Mutating a nanobody against a bacterial thioesterase, one residue at a time

The target is a bacterial thioesterase, and the binder is a nanobody.

Target sequence: MNYGGHLGNDAVLSLVHEARVRLFARHGWTELDVGGPGILMVDAAVVYRAEGAWGMTLRVDVAVADLGSRGCDLLYRLSDAASGKEIARAKTGIVFFDYAARRVVHVPDAFRSAFDVP
Starting nanobody: QVQLQESGGGLVQAGGSLRLSCAASGGTSSLYTMAWFRQAPGKAREFAAGISLREGTTDYEDSVKGRFTISRDNAKNTMYLQMNSLKPEDTAVYYCAASPWISEGGLPTESDYDYWGKGTQVTVSS

Backbone model:
């Protein structure tokens, strides 16, 4: 269904969530277990670059940015799979969280090794 | 800002070999993938080979599989393309490209890469 030719925030967040889950799964992780701790999303932002069309298949690319001691930003680029045209960008800020201890923790070594290019 | 500089191009006889280099500088810790694209005379620029900078996984366009080998020296922030068994059809300008994006499936296209070198000419004589 076309909702006036614009991609809604809830649709973008659902697409980026799927992309994040697939990225974690490539490393044997879930959002609750990234080599031990899970993640919490602490913010999100969406910027629209072009109109999405009904029936359009979107590709979502992910980048890890601003990797600090306890979290990072995940950046997302949504593009038309057929044309390569960029449709939207998004960002989710995450922190690493020990759900048993209920506290924010350091980025796991496994995550840092996978994404922090020396 | 990431900067890419190619070297190693030149003239070579069919059946010969060349090794291209791409030196990366400026903010390179954010990069996830690098690739070689090539543009033959009168043709669109197209993907030839790519490498994940972290995992080392590689992809190749079908026409170069088995002849070209992409690699990287992490200590020098330099990517290489070893080109063996060169054919006149390999004549092109070869471009180094880089991206922070972690992509899924399929051969990459130009739109997948944010950073580009100026290119180096490879000419294969018959």
């Amino acid at each position: 269904m076309n909702y006036g030719g614009h991609l809604g925030n809830d649709a973008v967040l659902s697409l980026v969530h799927e992309a994040r889950v697939r990225l974690f799964a490539r490393h044997g992780w879930t959002e609750l277990d990234v080599g031990g701790p899970g993640i919490l999303m602490v913010d999100a932002a969406v910027v629209y670059r072009a109109e999405g069309a009904w029936g359009m298949t979107l590709r979502v690319d992910v980048a890890v940015a601003d990797l600090g001691s306890r979290g990072c930003d995940l950046l997302y680029r949504l593009s038309d799979a057929a044309s390569g045209k960029e449709i939207a960008r998004a960002k989710t800020g995450i922190v690493f969280f020990d759900y048993a201890a209920r506290r924010v923790v350091h980025v796991p070594d496994a995550f840092r090794s996978a994404f922090d290019v020396p | 800002q990431v900067q890419l500089q190619e070297s190693g191009g030149g003239l070579v006889q069919a059946g010969g070999s060349l090794r291209l280099s791409c030196a990366a500088s400026g903010g390179t810790s954010s990069l996830y993938t690098m690739a070689w694209f090539r543009q033959a005379p009168g043709k669109a620029r197209e993907f030839a080979a790519g490498i994940s900078l972290r995992e080392g996984t590689t992809d190749y366009e079908d026409s170069v599989k088995g002849r070209f080998t992409i690699s990287r020296d992490n200590a020098k922030n330099t990517m290489y393309l070893q080109m063996n068994s060169l054919k006149p059809e390999d004549t092109a300008v070869y471009y180094c490209a880089a991206s922070p994006w972690i992509s899924e499936g399929g051969l990459p296209t130009e739109s997948d890469y944010d950073y580009w070198g100026k290119g180096t000419q490879v000419t294969v004589s018959s």

The structures and the binding outcomes described here are all computed; none has been measured.

1. What happens when a small polar residue in CDR3 becomes a long, positively charged one, T109R? (Residues are numbered sequentially along each chain.) Predicted binding is improved, and Arg109 joins the baseline. The starting design has no confident predicted pose, so there are no reliable old contacts for Thr109. In the new model, the Arg109 side chain hydrogen-bonds to the backbone of the target's Ala81, although it also sits near the target's Arg59, which has the same charge. Arginine's length and hydrogen-bonding capacity probably outweigh that repulsion.

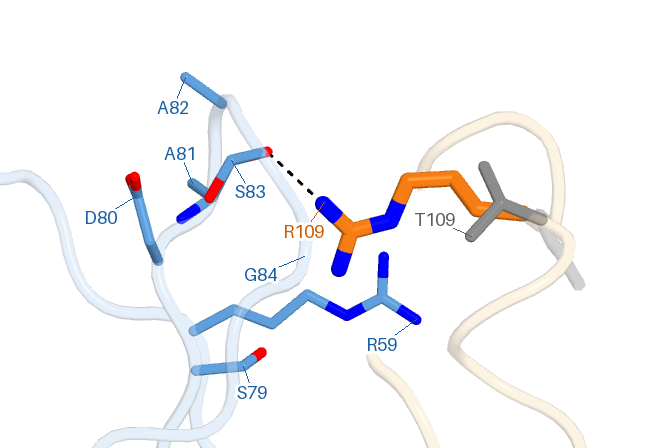
Close-up of T109R, with the old side chain in gray, the new one in orange and target residues, including Arg59, Ala81 and Gly84, in blue. In every panel, a dashed line is a polar contact in that particular model; a bond that most other predictions lack is treated as absent in the text.

2. Does CDR2 do better with a charged or a greasy side chain at its tip, as tested by R54M? The mutation is predicted to be advantageous, and Met54 is carried forward. Arg54 rests against the target's Val117; Met54 instead packs against Phe115. An uncharged, flexible side chain is probably a better match for that aromatic ring. The whole pose shifts too, bringing a backbone hydrogen bond between the binder's Thr28 and the target's Asp66, and contact between the binder's Asn77 and the target's Pro118, so the side chain swap may not be the whole story.

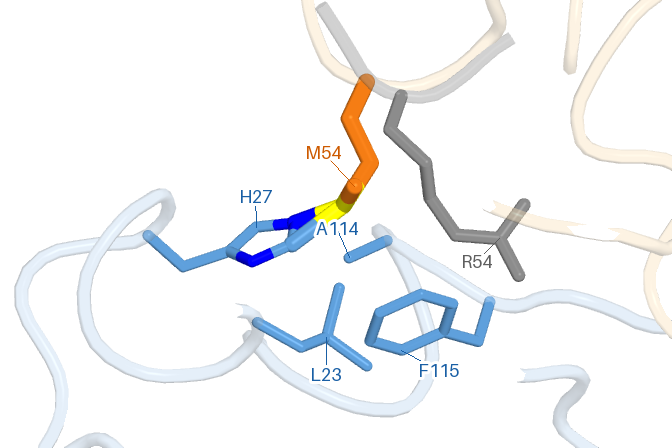
Close-up of R54M, with the old binder laid onto the new pose, near target residues Leu23, His27, Ala114 and Phe115.

3. Can a proline near the start of CDR3 give way to an acidic residue, P100E? This is predicted to be severely damaging, and the baseline keeps Pro100. The proline makes only slight contact with the target's Val62 and Ala63, and with Glu100 the model no longer settles on a confident pose. One plausible reason is that a negative charge is poorly placed beside two nonpolar residues.

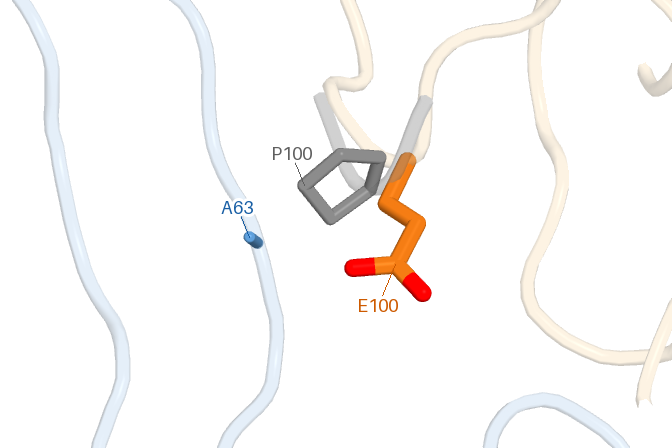
Close-up of P100E, with the target's Ala63.

4. What if CDR1 gains a negative charge through S30E? Predicted affinity is greatly reduced, so Ser30 stays. In the baseline, Ser30 pairs backbone to backbone with the target's Val64 and lies against Phe115. Glu30 shifts to Val64 and Ala65, and its side chain hydrogen-bonds to the backbone of Asp66. That places it close to Asp66's own negative charge, and repulsion between the two is a likely cost. The backbone hydrogen bond from Thr28 to Asp66 disappears as well.

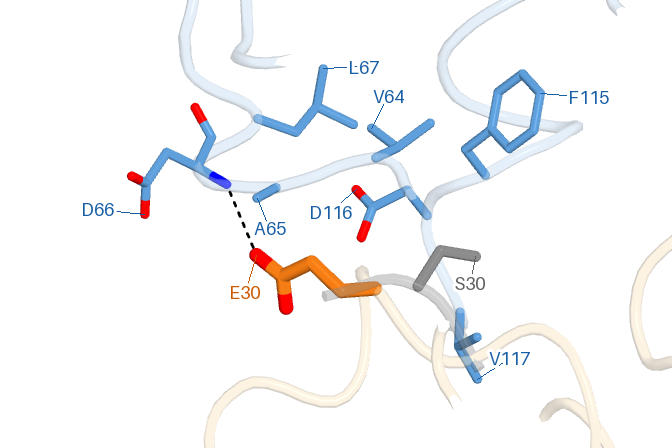
Close-up of S30E, near target residues Val64, Asp66, Phe115 and Val117.

5. Would a large aromatic residue serve better than a small polar one in the middle of CDR3, as in S103F? Predicted binding is improved, and Phe103 enters the baseline. Ser103 hydrogen-bonds to the target's Asp61; Phe103 gives that up and packs against the same residue, probably benefiting from its larger surface. The pose moves again. The binder's Tyr32 now hydrogen-bonds to the backbone of Phe115 and touches Val117, and its Glu104 reaches the backbone of Val60, while Thr28 loses its bond to Asp66. How much of the gain belongs to the phenylalanine itself is unclear.

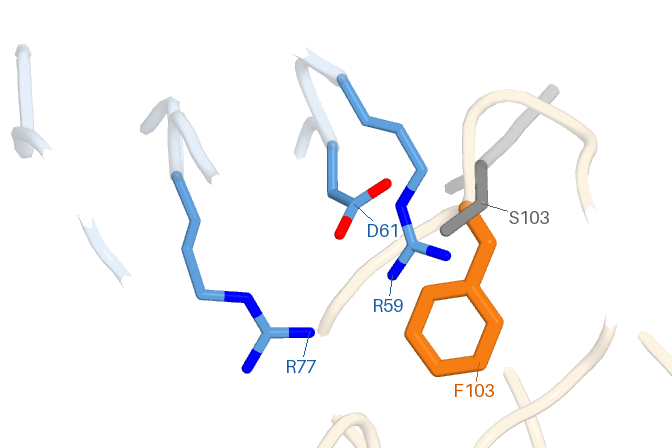
Close-up of S103F, near target residues Arg59, Asp61 and Arg77.

6. Late in CDR3, can a bulky aromatic replace an acid, D114W? Predicted binding drops sharply, and Asp114 remains. Asp114 forms a salt bridge with the target's Arg77, whereas the tryptophan variant has no confident pose. Tryptophan carries no negative charge to pair with that arginine, which probably contributes to the loss.

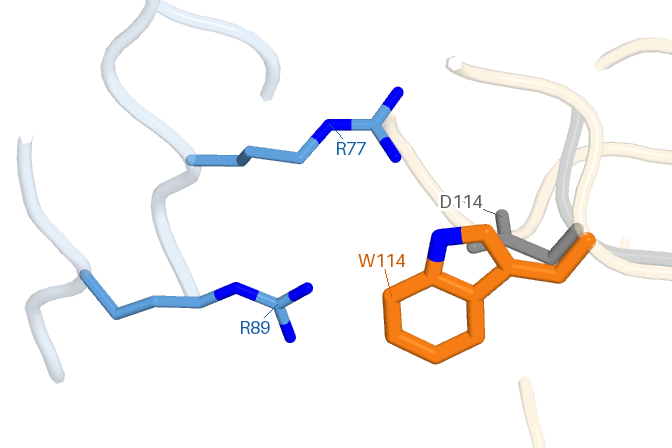
Close-up of D114W, with the variant laid onto the earlier design's pose, near target residues Arg77 and Arg89.

7. Does CDR1 need an aromatic ring at position 32, or will a smaller greasy side chain do, as in Y32L? The change is expected to reduce affinity by a wide margin, so the baseline keeps Tyr32. The tyrosine packs against the target's Ala63, Val64, Phe115 and Val117, and its side chain hydrogen-bonds to the backbone of Phe115. With Leu32, no confident pose remains. Leucine is nonpolar but lacks the hydroxyl needed for that hydrogen bond, a likely part of the problem.

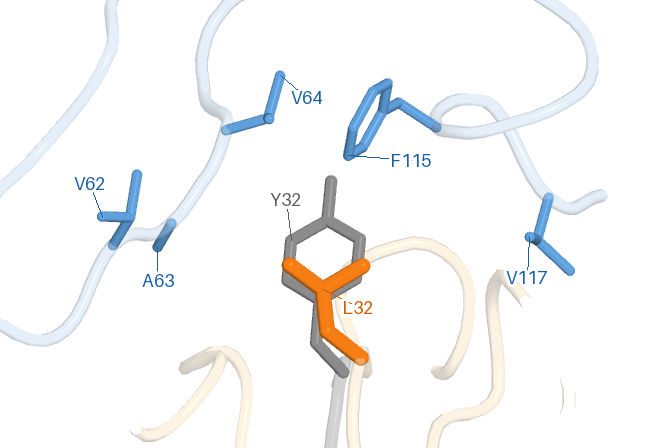
Close-up of Y32L, near target residues Ala63, Val64, Phe115 and Val117.

8. How much rests on the tryptophan in CDR3, tested by W101N? Losing it is predicted to be severely damaging, and Trp101 is retained. It covers a broad stretch of the target: Asp61, Val62, Ala63, Leu75, Tyr76 and Arg77. The asparagine variant has no confident pose. A small polar side chain probably cannot replace so much aromatic surface.

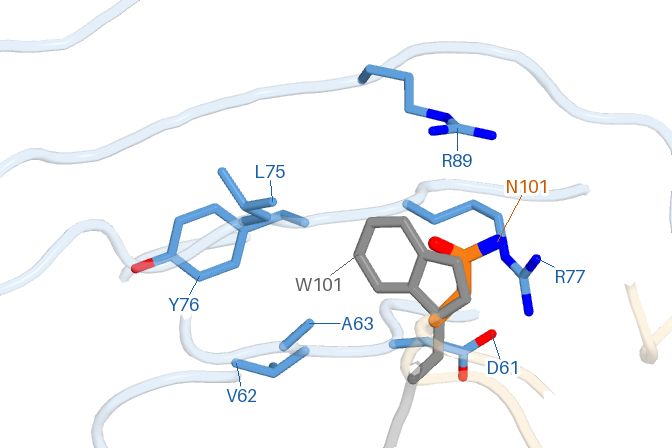
Close-up of W101N, with the variant laid onto the earlier design's pose, near target residues Val62, Ala63, Leu75, Tyr76 and Arg77.

9. What follows from removing a whole charged side chain in CDR3, E104G? Predicted binding is improved, and Gly104 becomes part of the baseline. On paper, much is given up: Glu104 has a salt bridge with the target's Arg22, contact with Arg59 and a side chain hydrogen bond to the backbone of Val60. The hydrogen bond from its own backbone to Asp61 survives in Gly104. Two contacts appear nearby, as the binder's Glu55 packs against Arg26 and the backbone of its Gly105 hydrogen-bonds to Arg59. Glycine's small size may let the loop settle more easily, but the contacts alone do not account for the gain.

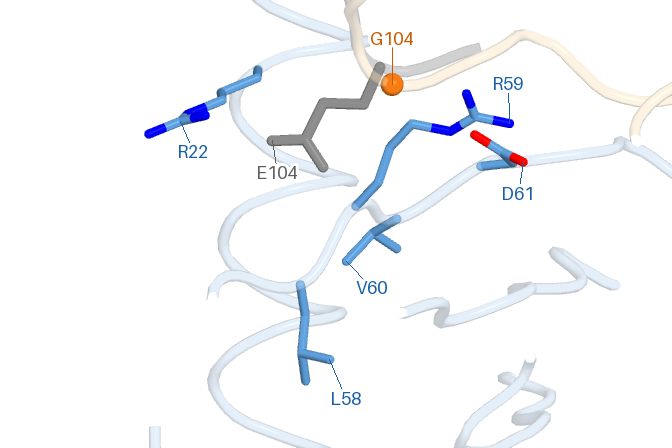
Close-up of E104G, near target residues Arg22, Arg59, Val60 and Asp61.

10. Can a CDR2 residue that does not steadily touch the target matter, as S52T asks? Predicted affinity is strongly reduced, and Ser52 stays in place. Neither serine nor threonine holds a steady contact with the target, but in the variant the binder's Ser30 no longer meets Val117, and Tyr32 loses both Val64 and Val117. Threonine's extra bulk may disturb the neighboring loops, an indirect effect that the contacts suggest but do not prove.

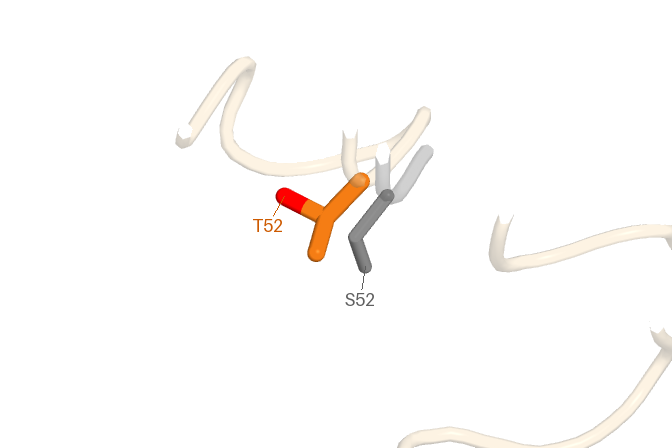
Close-up of S52T, where no target residue lies close enough to be drawn.

11. If position 32 stays aromatic but grows larger, does Y32W work? It is predicted to be heavily damaging, so Tyr32 remains. Trp32 keeps Phe115 and Val117 and adds Ala114, but loses Ala63, Val64 and the hydrogen bond to the backbone of Phe115. Contacts elsewhere go too: the binder's Ser30 with Val117, Asn77 with Pro118 and Ile102 with Phe115. The larger ring system probably fits this spot less well than tyrosine.

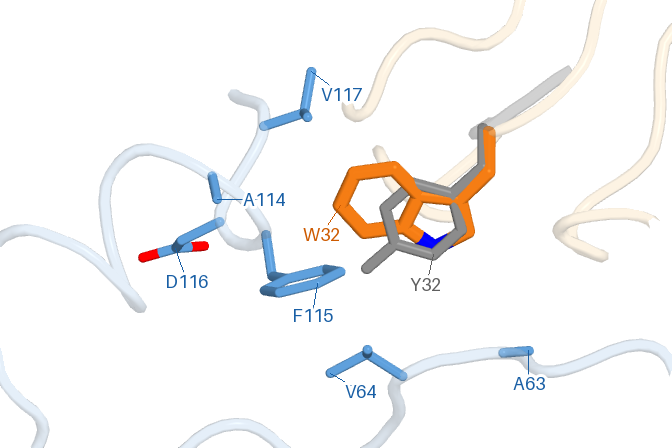
Close-up of Y32W, near target residues Ala63, Val64, Ala114, Phe115 and Val117.

12. Would an acid at the start of CDR3 find a partner in the target's Arg77, as S99D might suggest? Predicted binding is much reduced, and Ser99 is kept. The serine only grazes Arg77, and the aspartate variant yields no confident pose. Opposite charges alone would point the other way, so the contacts do not explain this result.

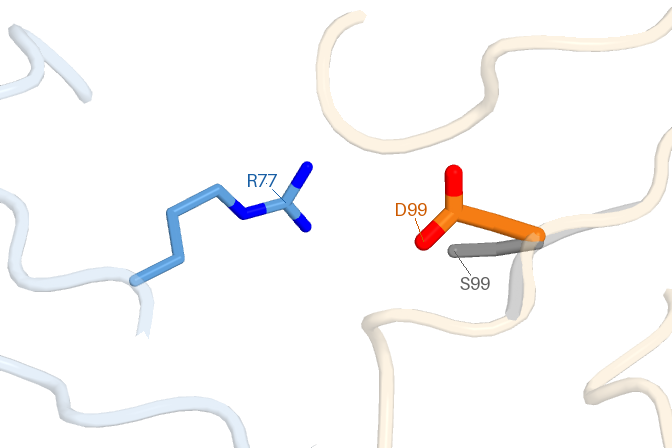
Close-up of S99D, with the variant laid onto the earlier design's pose, near the target's Arg77.

13. What if the charge at position 109 is reversed, R109D? Predicted binding is reduced, plainly but not drastically, and Arg109 stays. Its side chain hydrogen-bonds to the backbone of Ala81 and packs against Gly84; Asp109 has no steady contact with the target. The shorter side chain probably cannot reach as far. The hydrogen bond from the backbone of the binder's Gly105 to Arg59 is also lost.

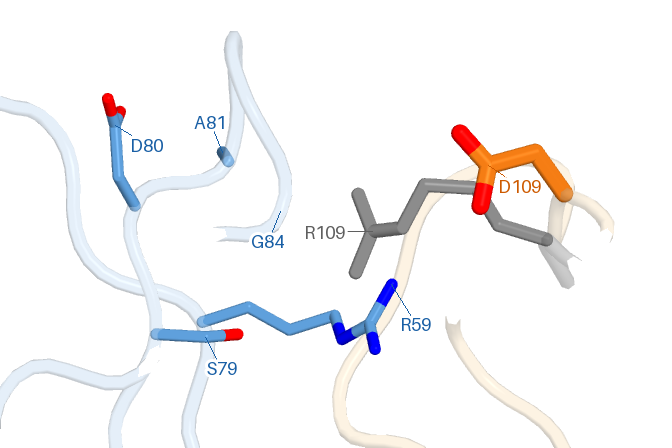
Close-up of R109D, near target residues Arg59, Asp80, Ala81 and Gly84.

14. Does the exact shape of a greasy CDR2 side chain matter in L53I? Predicted binding is essentially unchanged, so the mutation is tolerated, though the baseline keeps Leu53. Both residues pack against the target's Val117. They are similar in size and equally nonpolar, which fits the neutral result.

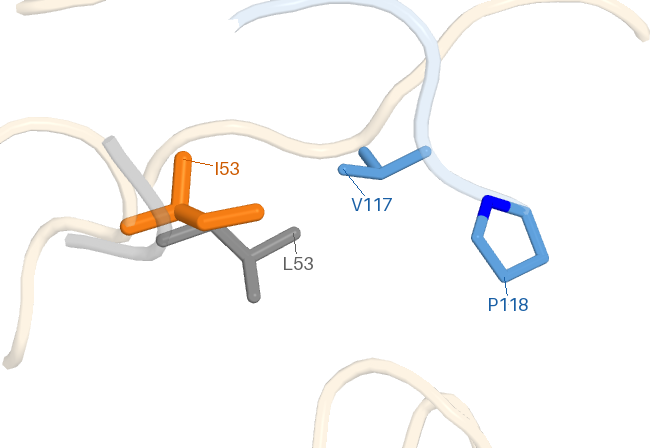
Close-up of L53I, near target residues Val117 and Pro118.

15. Is a hydrogen bond enough where CDR3 has a salt bridge, as D112N tests? Predicted affinity is reduced, and Asp112 stays. It forms a salt bridge with the target's Arg59, while its backbone hydrogen-bonds to Arg77. Asn112 keeps the backbone bond and still hydrogen-bonds to Arg59, but has no charge. Losing that attraction is the likely cost.

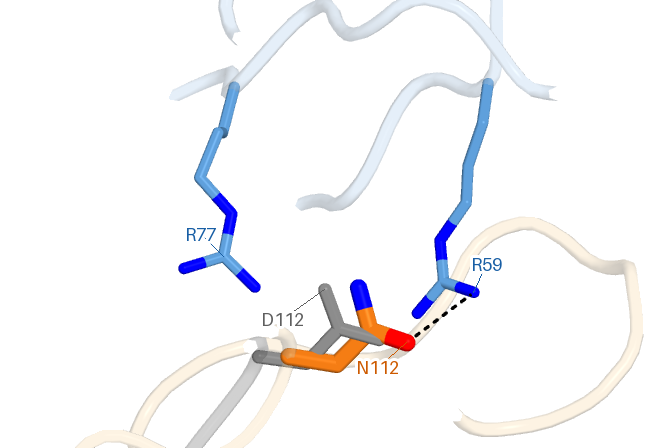
Close-up of D112N, near target residues Arg59 and Arg77.

The overall best is therefore the baseline after trial 9, carrying T109R, R54M, S103F and E104G. Its predicted binding is far better than that of the starting design, and its modelled interface is held with moderate confidence.

Final nanobody: QVQLQESGGGLVQAGGSLRLSCAASGGTSSLYTMAWFRQAPGKAREFAAGISLMEGTTDYEDSVKGRFTISRDNAKNTMYLQMNSLKPEDTAVYYCAASPWIFGGGLPRESDYDYWGKGTQVTVSS

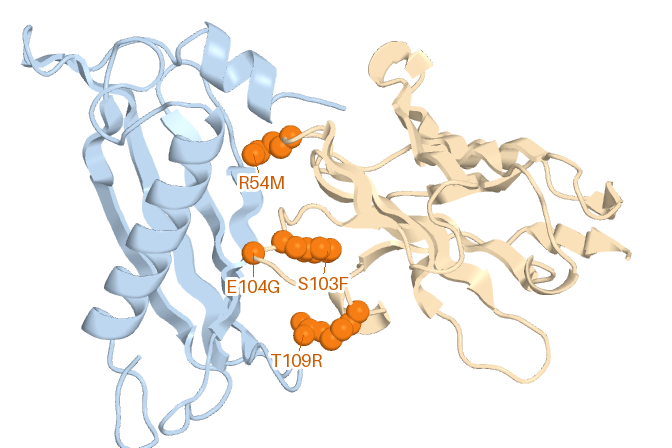
The whole final complex, with the target in pale blue, the binder in pale orange and the side chains that differ from the start as orange spheres.

What does this target want from a binder? The predictions favor a broad aromatic anchor at position 101, set over Val62, Ala63, Leu75 and Tyr76, and a tyrosine at 32, which combines ring packing with a hydrogen bond to the backbone of Phe115; neither leucine nor tryptophan replaces it. In CDR2, they favor nonpolar side chains facing Phe115 and Val117: methionine at 54, and leucine or isoleucine at 53. The target's arginines call for acids in the right places, with Asp112 meeting Arg59 and Glu55 meeting Arg26. Asp114 also appears worth keeping, though only tryptophan was tried there.

At 109, a long arginine reaching Ala81 is favored over threonine or aspartate. Phenylalanine at 103 and glycine at 104 are favored too, though shifts elsewhere blur the reasons. What the predictions advise against is new negative charge at 30, 99 or 100, and even a slight enlargement of Ser52, which supports the interface without steadily touching it.